Engineer: The target is the flagellar protein FlbD: MIKLTRFNGSVFYLNATHIETVEATPDTVITLFNDRKYIVKDSAESVANRVQAFYQNVHPATGIPRIPDDANE

The starting design is an antibody Fv: VH: QVQLVQSGAEVKKPGASVKVSCKASGYNFLRHFIHWVRQAPGQGLEWMGYILPEVGYTNYHQNFKDRVTMTRDTSISTAYMELSRLRSDDTAVYYCARERPPRRPSRILLPWGQGTTVTVSS VL: DIVMSQSPSSLSASVGDRVTITCKSSQSVLYSQYGRNALAWYQQKPGKSPKLLIYWASTRASGVPDRFSGSGSGTDFTLTISSLQPEDFATYYCQQSVDYWTFGQGTKLEIK

Modelled complex:
């Protein structure tokens, strides 16, 4: 899960493995594999970096994303 | 087939408003930006802005930001563009167009509506 | 806004001619995330909606004849019609989509 802020200011967590593209137009548009779109305040570069960091924390043999535990700690 | 069908021609007086509709069919209306582009007689294409129907997010070109409102009704797959405080130089054909997300990457307008002629005259 | 400048504003040519239309942008239209130029070409015939010809600077849209080709990178782009046909009478527009969306002013192609 990666933490994002919608264009209206609301915070949500999105499964990074569902993200197909992140585009700057300059609006930051996240498109999922099912064509669903999110408009977020986070920059496209910031979103891309979080996706990269998410994959770097996933054990390669499992392919299962690590669930963040910061809400419980 | 994927189609955008626009409302009919309008004649308006200066100072009035116009609201053009764009009914979509043949695809998931929620998932694609709808763009509005106008063309004054004998002139080029002028991008006005877009809307993402699922969430209602809009972004307007600076030239129209104070006068344009883009909305949609997801229940009837229809997008709307309203331009207020009309002037004679707003006389144009107004097009809606879908932003197609082909297999990556994308950023093209396909299809376009047939256009709506708006005439602003005294 | 990224300004898109087309050249020439109009031209006349004969059937069979090779035609070249240029488009210059005020800033790079390279979409760095994908390493591709976000540049499209549209054809518009009188009384009709624009029709997509080329996207990503050089990719032909489905159903577009082989005589249409696009090239260029960065800020300088070209649409070429290798052998002009009577149905190619139209106005041609370039369009960038890196920083919102802007169109060139158009190039009117008249066939002698």

How does it sit?

Analyst: All structures and binding changes here are a model's predictions, not measurements. Numbering is sequential along each chain. Heavy-chain Phe33, Leu52, Val55 and Tyr57 cover a hydrophobic patch formed by target Phe7, Val29 and Ile39. Heavy-chain Tyr50, Tyr57 and Asn59 hydrogen-bond to target Asp27, and salt bridges reach target Glu20, Glu23 and Arg36. The light chain lies along target Val22 to Pro26.

Engineer: Does heavy-chain Glu54Trp with Arg104Lys retain, exceed or fall short of the starting binding?

Analyst: It is predicted to fall short. Heavy-chain Glu54 and Arg104 originally form salt bridges with target Arg36 and Glu20, respectively. Tryptophan removes a charge and lysine shortens the reach, so either could matter, but the variant cannot be placed reliably.

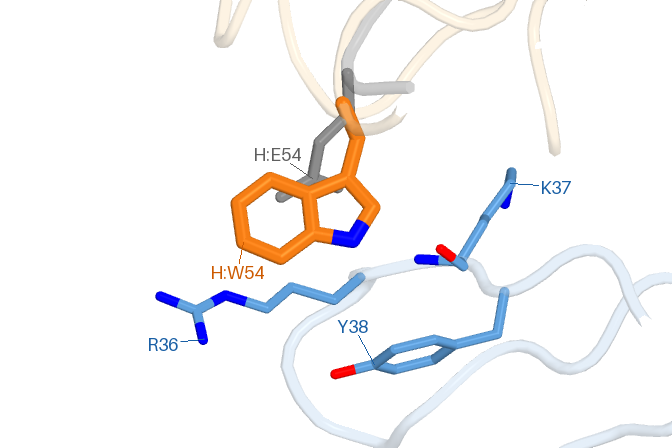
Heavy-chain Glu54Trp, with the old side chain gray, the new one orange, and target Arg36, Lys37 and Tyr38 blue. Dashes in these pictures mark polar contacts in a single prediction; a bond that most other predictions lack is treated as absent in the text.

Engineer: Is heavy-chain Arg31Asp with light-chain Tyr34Arg deleterious?

Analyst: Yes, severely so in the prediction. The original arginine rests against target Asp35 and Arg36, and the tyrosine against target Glu23. No dependable pose emerges, though the new aspartate might repel Asp35.

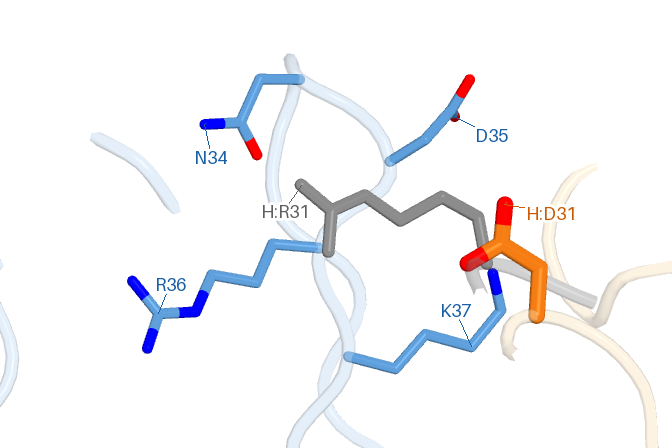
Heavy-chain Arg31Asp beside target Asp35 and Arg36.

Engineer: Does heavy-chain Glu54Gln with light-chain Tyr100Leu lose or gain affinity?

Analyst: It loses predicted affinity. Glutamine lacks the charge that pairs with target Arg36, and leucine lacks the ring that lies against target Pro26. Both are plausible costs, but the new contacts are uncertain.

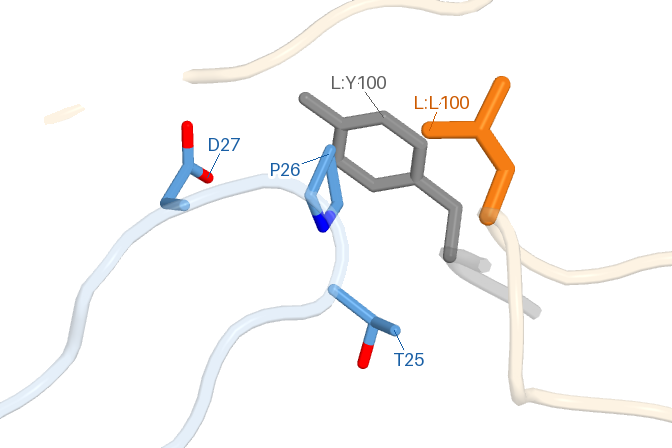
Light-chain Tyr100Leu near target Thr25, Pro26 and Asp27.

Engineer: Do heavy-chain Glu54Ala and Tyr57Ile reduce affinity?

Analyst: Yes, modelled affinity seems to drop sharply. Alanine cannot bridge to target Arg36. The tyrosine both covers target Phe7 and Ile39 and hydrogen-bonds to Asp27, a double role isoleucine cannot fill. That is chemical inference, since the variant's placement is unresolved.

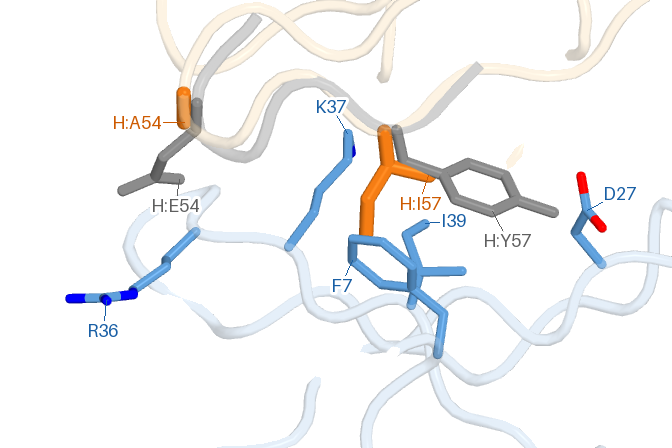
Heavy-chain Tyr57Ile and Glu54Ala laid onto the earlier pose, with target Phe7, Asp27, Arg36 and Ile39.

Engineer: True or false: heavy-chain Arg107Ser with light-chain Tyr31Val would outperform the start.

Analyst: True, it is expected to, and it becomes the parent sequence. The arginine's salt bridge to target Glu23 and the tyrosine's hydrogen bond to the target Ala24 backbone disappear, and neither replacement makes a lasting contact. The pose shifts, and light-chain Tyr34 leaves Glu23. These losses do not explain the gain.

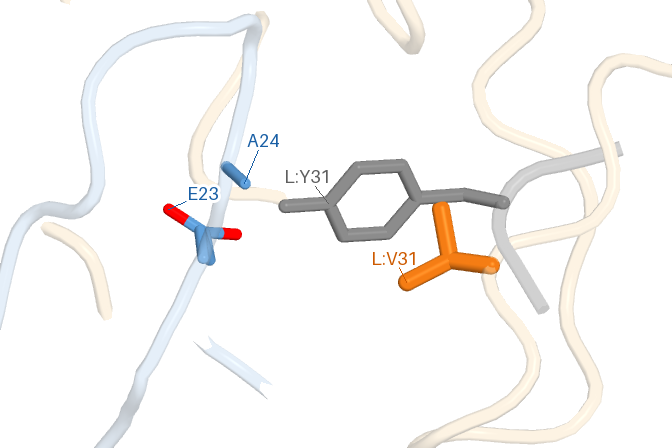
Light-chain Tyr31Val beside target Glu23 and Ala24.

Engineer: Do heavy-chain Leu52Asp and Ser106Asn loosen the hold on the target?

Analyst: Yes, the computed hold is greatly reduced. The leucine lies against target Lys37 and Ile39, while the serine only grazes target Glu23. There is no trustworthy new pose, but burying a charge beside Ile39 is probably costly.

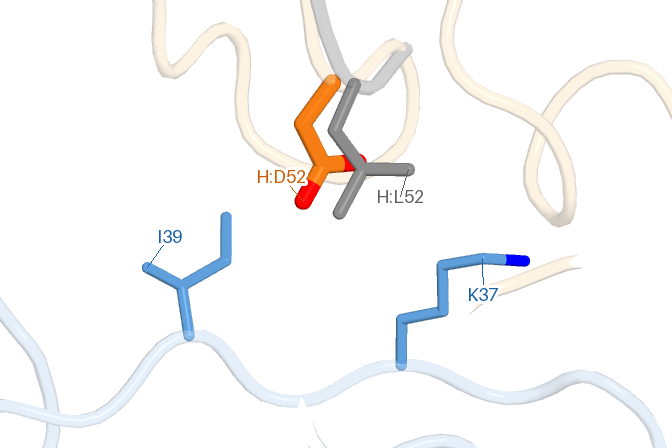
Heavy-chain Leu52Asp laid onto the earlier pose, with target Lys37 and Ile39.

Engineer: How does heavy-chain Ser107Arg with light-chain Gln33Leu compare with the parent sequence?

Analyst: It exceeds it in predicted binding, and both mutations carry forward. Arginine regains the salt bridge to target Glu23 and contact with Thr25. Where glutamine only brushes target Ala48, leucine nestles against Ala44 and Ala48, a nonpolar surface that should suit it. Light-chain Tyr34 also gains contact with target Val22, while light-chain Tyr100 loses a backbone hydrogen bond to target Thr25. This round cannot credit either mutation alone.

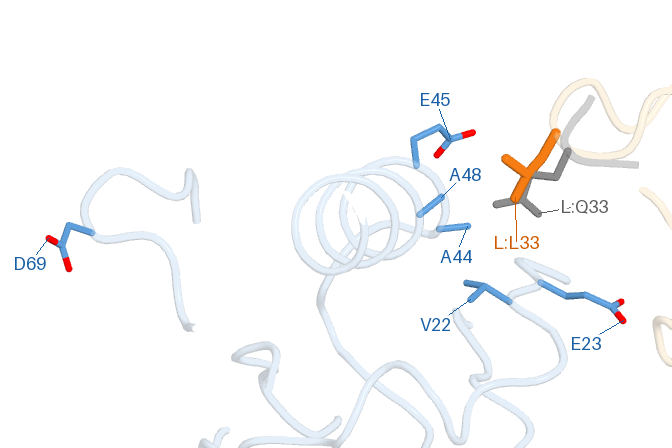
Light-chain Gln33Leu near target Val22, Ala44 and Ala48.

Engineer: Is light-chain Tyr34Val deleterious?

Analyst: Yes, it is predicted to be. Tyrosine leans on target Val22 and hydrogen-bonds to its backbone, whereas valine makes no persistent contact. Reaching that strand apparently takes length and a polar tip.

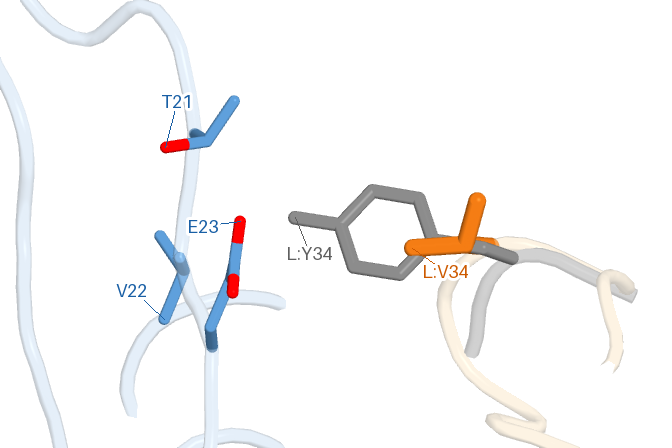
Light-chain Tyr34Val beside target Thr21, Val22 and Glu23.

Engineer: Does heavy-chain Arg107Tyr with light-chain Tyr100Phe gain or lose affinity?

Analyst: It loses computed affinity. The new tyrosine still touches target Glu23 and Thr25, and phenylalanine still meets target Pro26. The missing salt bridge to Glu23 is a likely cost, though the lost light-chain hydroxyl may contribute.

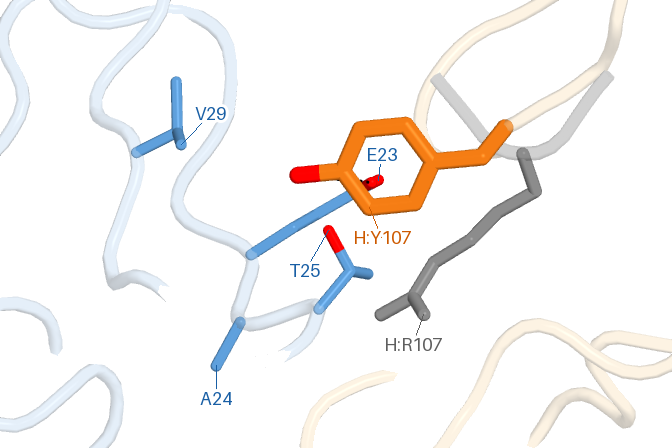
Heavy-chain Arg107Tyr near target Glu23 and Thr25.

Engineer: Does heavy-chain Ser106Phe reduce affinity?

Analyst: No, predicted affinity seems steady, and the parent sequence stays. A backbone hydrogen bond to target Glu23 gives way to a glancing contact, while heavy-chain Arg107 gains a hydrogen bond to target Thr25. The two may cancel.

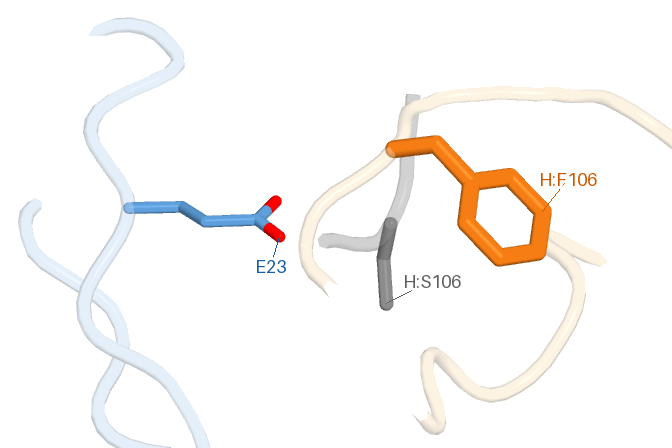
Heavy-chain Ser106Phe beside target Glu23, with the old binder laid onto the new pose.

Engineer: True or false: heavy-chain Pro102Ala with Pro105Ala would outperform the parent sequence.

Analyst: False, they are expected to roughly tie, so the prolines stay. In CDR-H3, position 102 loses a faint contact with target Asp35, while position 105 settles more closely against target Glu23. Neither ring seems essential here.

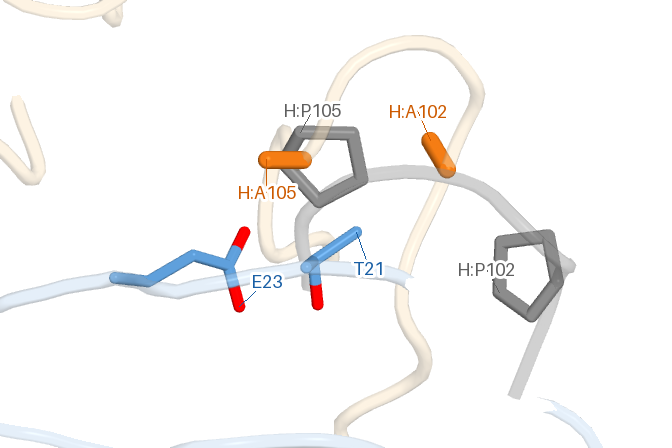
Heavy-chain Pro105Ala and Pro102Ala with target Thr21 and Glu23.

Engineer: Do heavy-chain Val55Ala and Tyr57Pro weaken the hold?

Analyst: Yes, the modelled hold is far weaker. Both original CDR-H2 residues cover target Phe7, and the tyrosine also bonds to target Asp27. The variant finds no convincing placement. Smaller side chains probably uncover the patch, and proline may distort the loop.

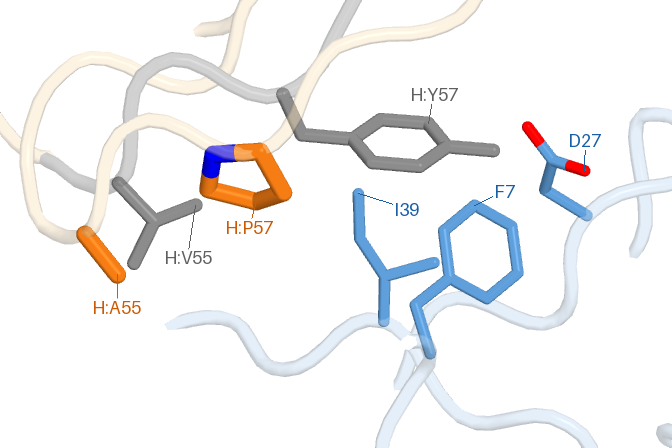
Heavy-chain Tyr57Pro and Val55Ala near target Phe7, Asp27 and Ile39.

Engineer: Does heavy-chain Tyr50Met match, exceed or fall short of the parent sequence?

Analyst: Its predicted binding falls short. Tyrosine hydrogen-bonds to target Asp27, while methionine merely skims target Thr25, and heavy-chain Val55 loses touch with target Phe7. The hydroxyl probably helps anchor CDR-H2 on the target's Asp27 loop.

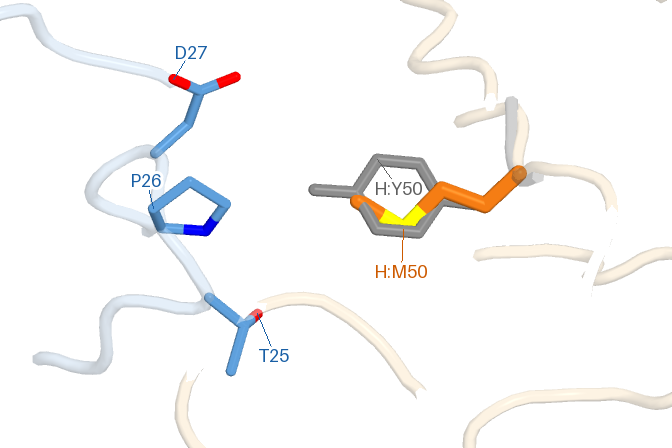
Heavy-chain Tyr50Met beside target Thr25, Pro26 and Asp27.

Engineer: Is heavy-chain Glu54Thr with light-chain Leu33Ile deleterious?

Analyst: Yes, strongly, as modelled. Threonine gives up the salt bridge to target Arg36 and gains nothing stable. Isoleucine trades leucine's fit against target Ala44 and Ala48 for marginal contact with Val22 and Ala48, perhaps because it branches nearer the backbone. Their shares of the loss are unknown.

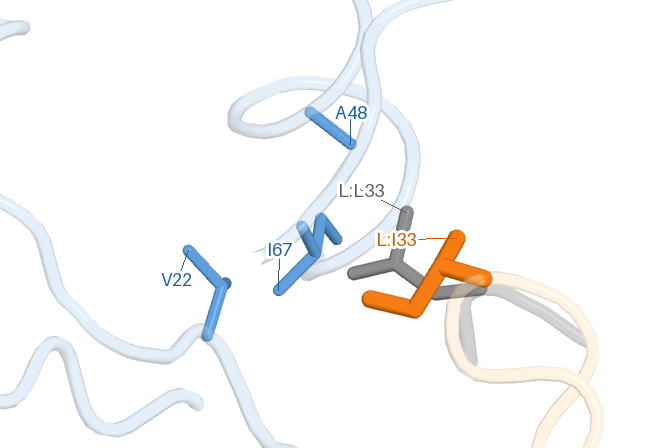
Light-chain Leu33Ile near target Val22, Ala48 and Ile67, with the old binder laid onto the new pose.

Engineer: Does light-chain Ala38Tyr lose or gain affinity?

Analyst: It gains a great deal of predicted affinity and becomes the parent sequence. Alanine at this CDR-L1 position makes no regular contact, but tyrosine presses against target Glu23 and hydrogen-bonds to it. The pose shifts: heavy-chain Arg104 adds contact with target Thr31 and a salt bridge to Asp35, and light-chain Ser97 gains a backbone hydrogen bond to target Thr25. Heavy-chain Arg107 loses its Glu23 salt bridge and Thr25 contact, which the wider network apparently outweighs.

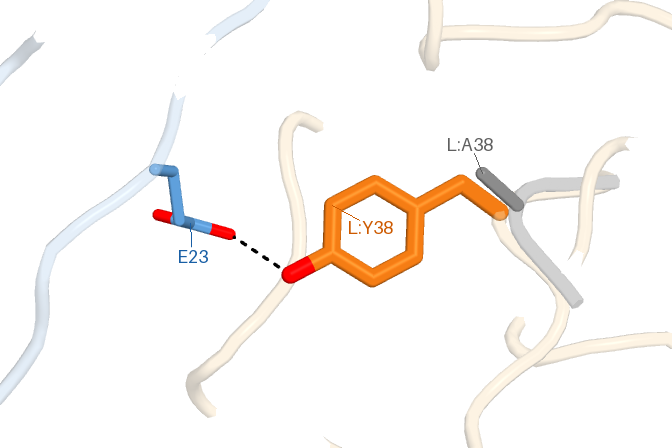
Light-chain Ala38Tyr beside target Glu23.

Engineer: Does heavy-chain Ser106Lys with light-chain Tyr100Asn reduce affinity?

Analyst: Yes, computed affinity seems to fall steeply. The serine makes a backbone hydrogen bond to target Glu23, and the tyrosine covers target Pro26. Asparagine may be too small and polar for that proline, but without a reliable pose the cause stays open.

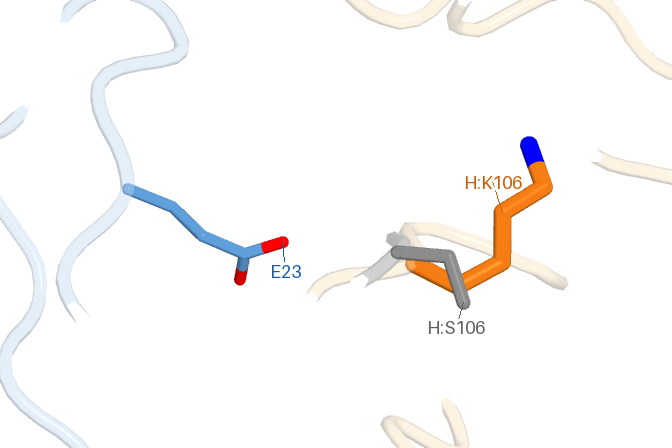
Heavy-chain Ser106Lys beside target Glu23.

Engineer: Which design ranks highest overall?

Analyst: The one carrying light-chain Tyr31Val, Gln33Leu and Ala38Tyr, with the heavy chain back at its starting sequence. It has a confidently modelled interface and is predicted to bind far better than the start: VH: QVQLVQSGAEVKKPGASVKVSCKASGYNFLRHFIHWVRQAPGQGLEWMGYILPEVGYTNYHQNFKDRVTMTRDTSISTAYMELSRLRSDDTAVYYCARERPPRRPSRILLPWGQGTTVTVSS VL: DIVMSQSPSSLSASVGDRVTITCKSSQSVLVSLYGRNYLAWYQQKPGKSPKLLIYWASTRASGVPDRFSGSGSGTDFTLTISSLQPEDFATYYCQQSVDYWTFGQGTKLEIK

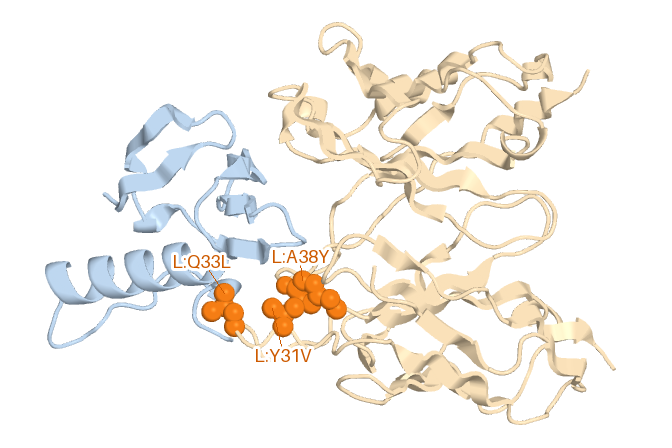
The final complex, with the target pale blue, the binder pale orange and side chains that differ from the start as orange spheres.

Engineer: What does this target want from a binder?

Analyst: The predictions favor nonpolar side chains at heavy-chain 52 and 55, over target Ile39 and Phe7, and tyrosines at heavy-chain 50 and 57 to hydrogen-bond to target Asp27. They also favor complementary charges, with heavy-chain Glu54 facing target Arg36 and heavy-chain Arg104 facing target Glu20 and Asp35. Apart from Tyr50, that evidence comes from paired mutations.

On the light chain, they favor tyrosines at 34 and 38 to reach target Val22 and Glu23, each supported by a single mutation. Paired changes suggest leucine at light-chain 33 against the target helix at Ala48, and an aromatic ring at light-chain 100 on target Pro26.

Heavy-chain 102, 105 and 106 tolerate some substitutions, at least before light-chain Tyr38 shifts the pose. The changes to avoid appear to be putting charge on the hydrophobic patch, removing the acid opposite target Arg36, and shrinking the tyrosines that anchor the final interface.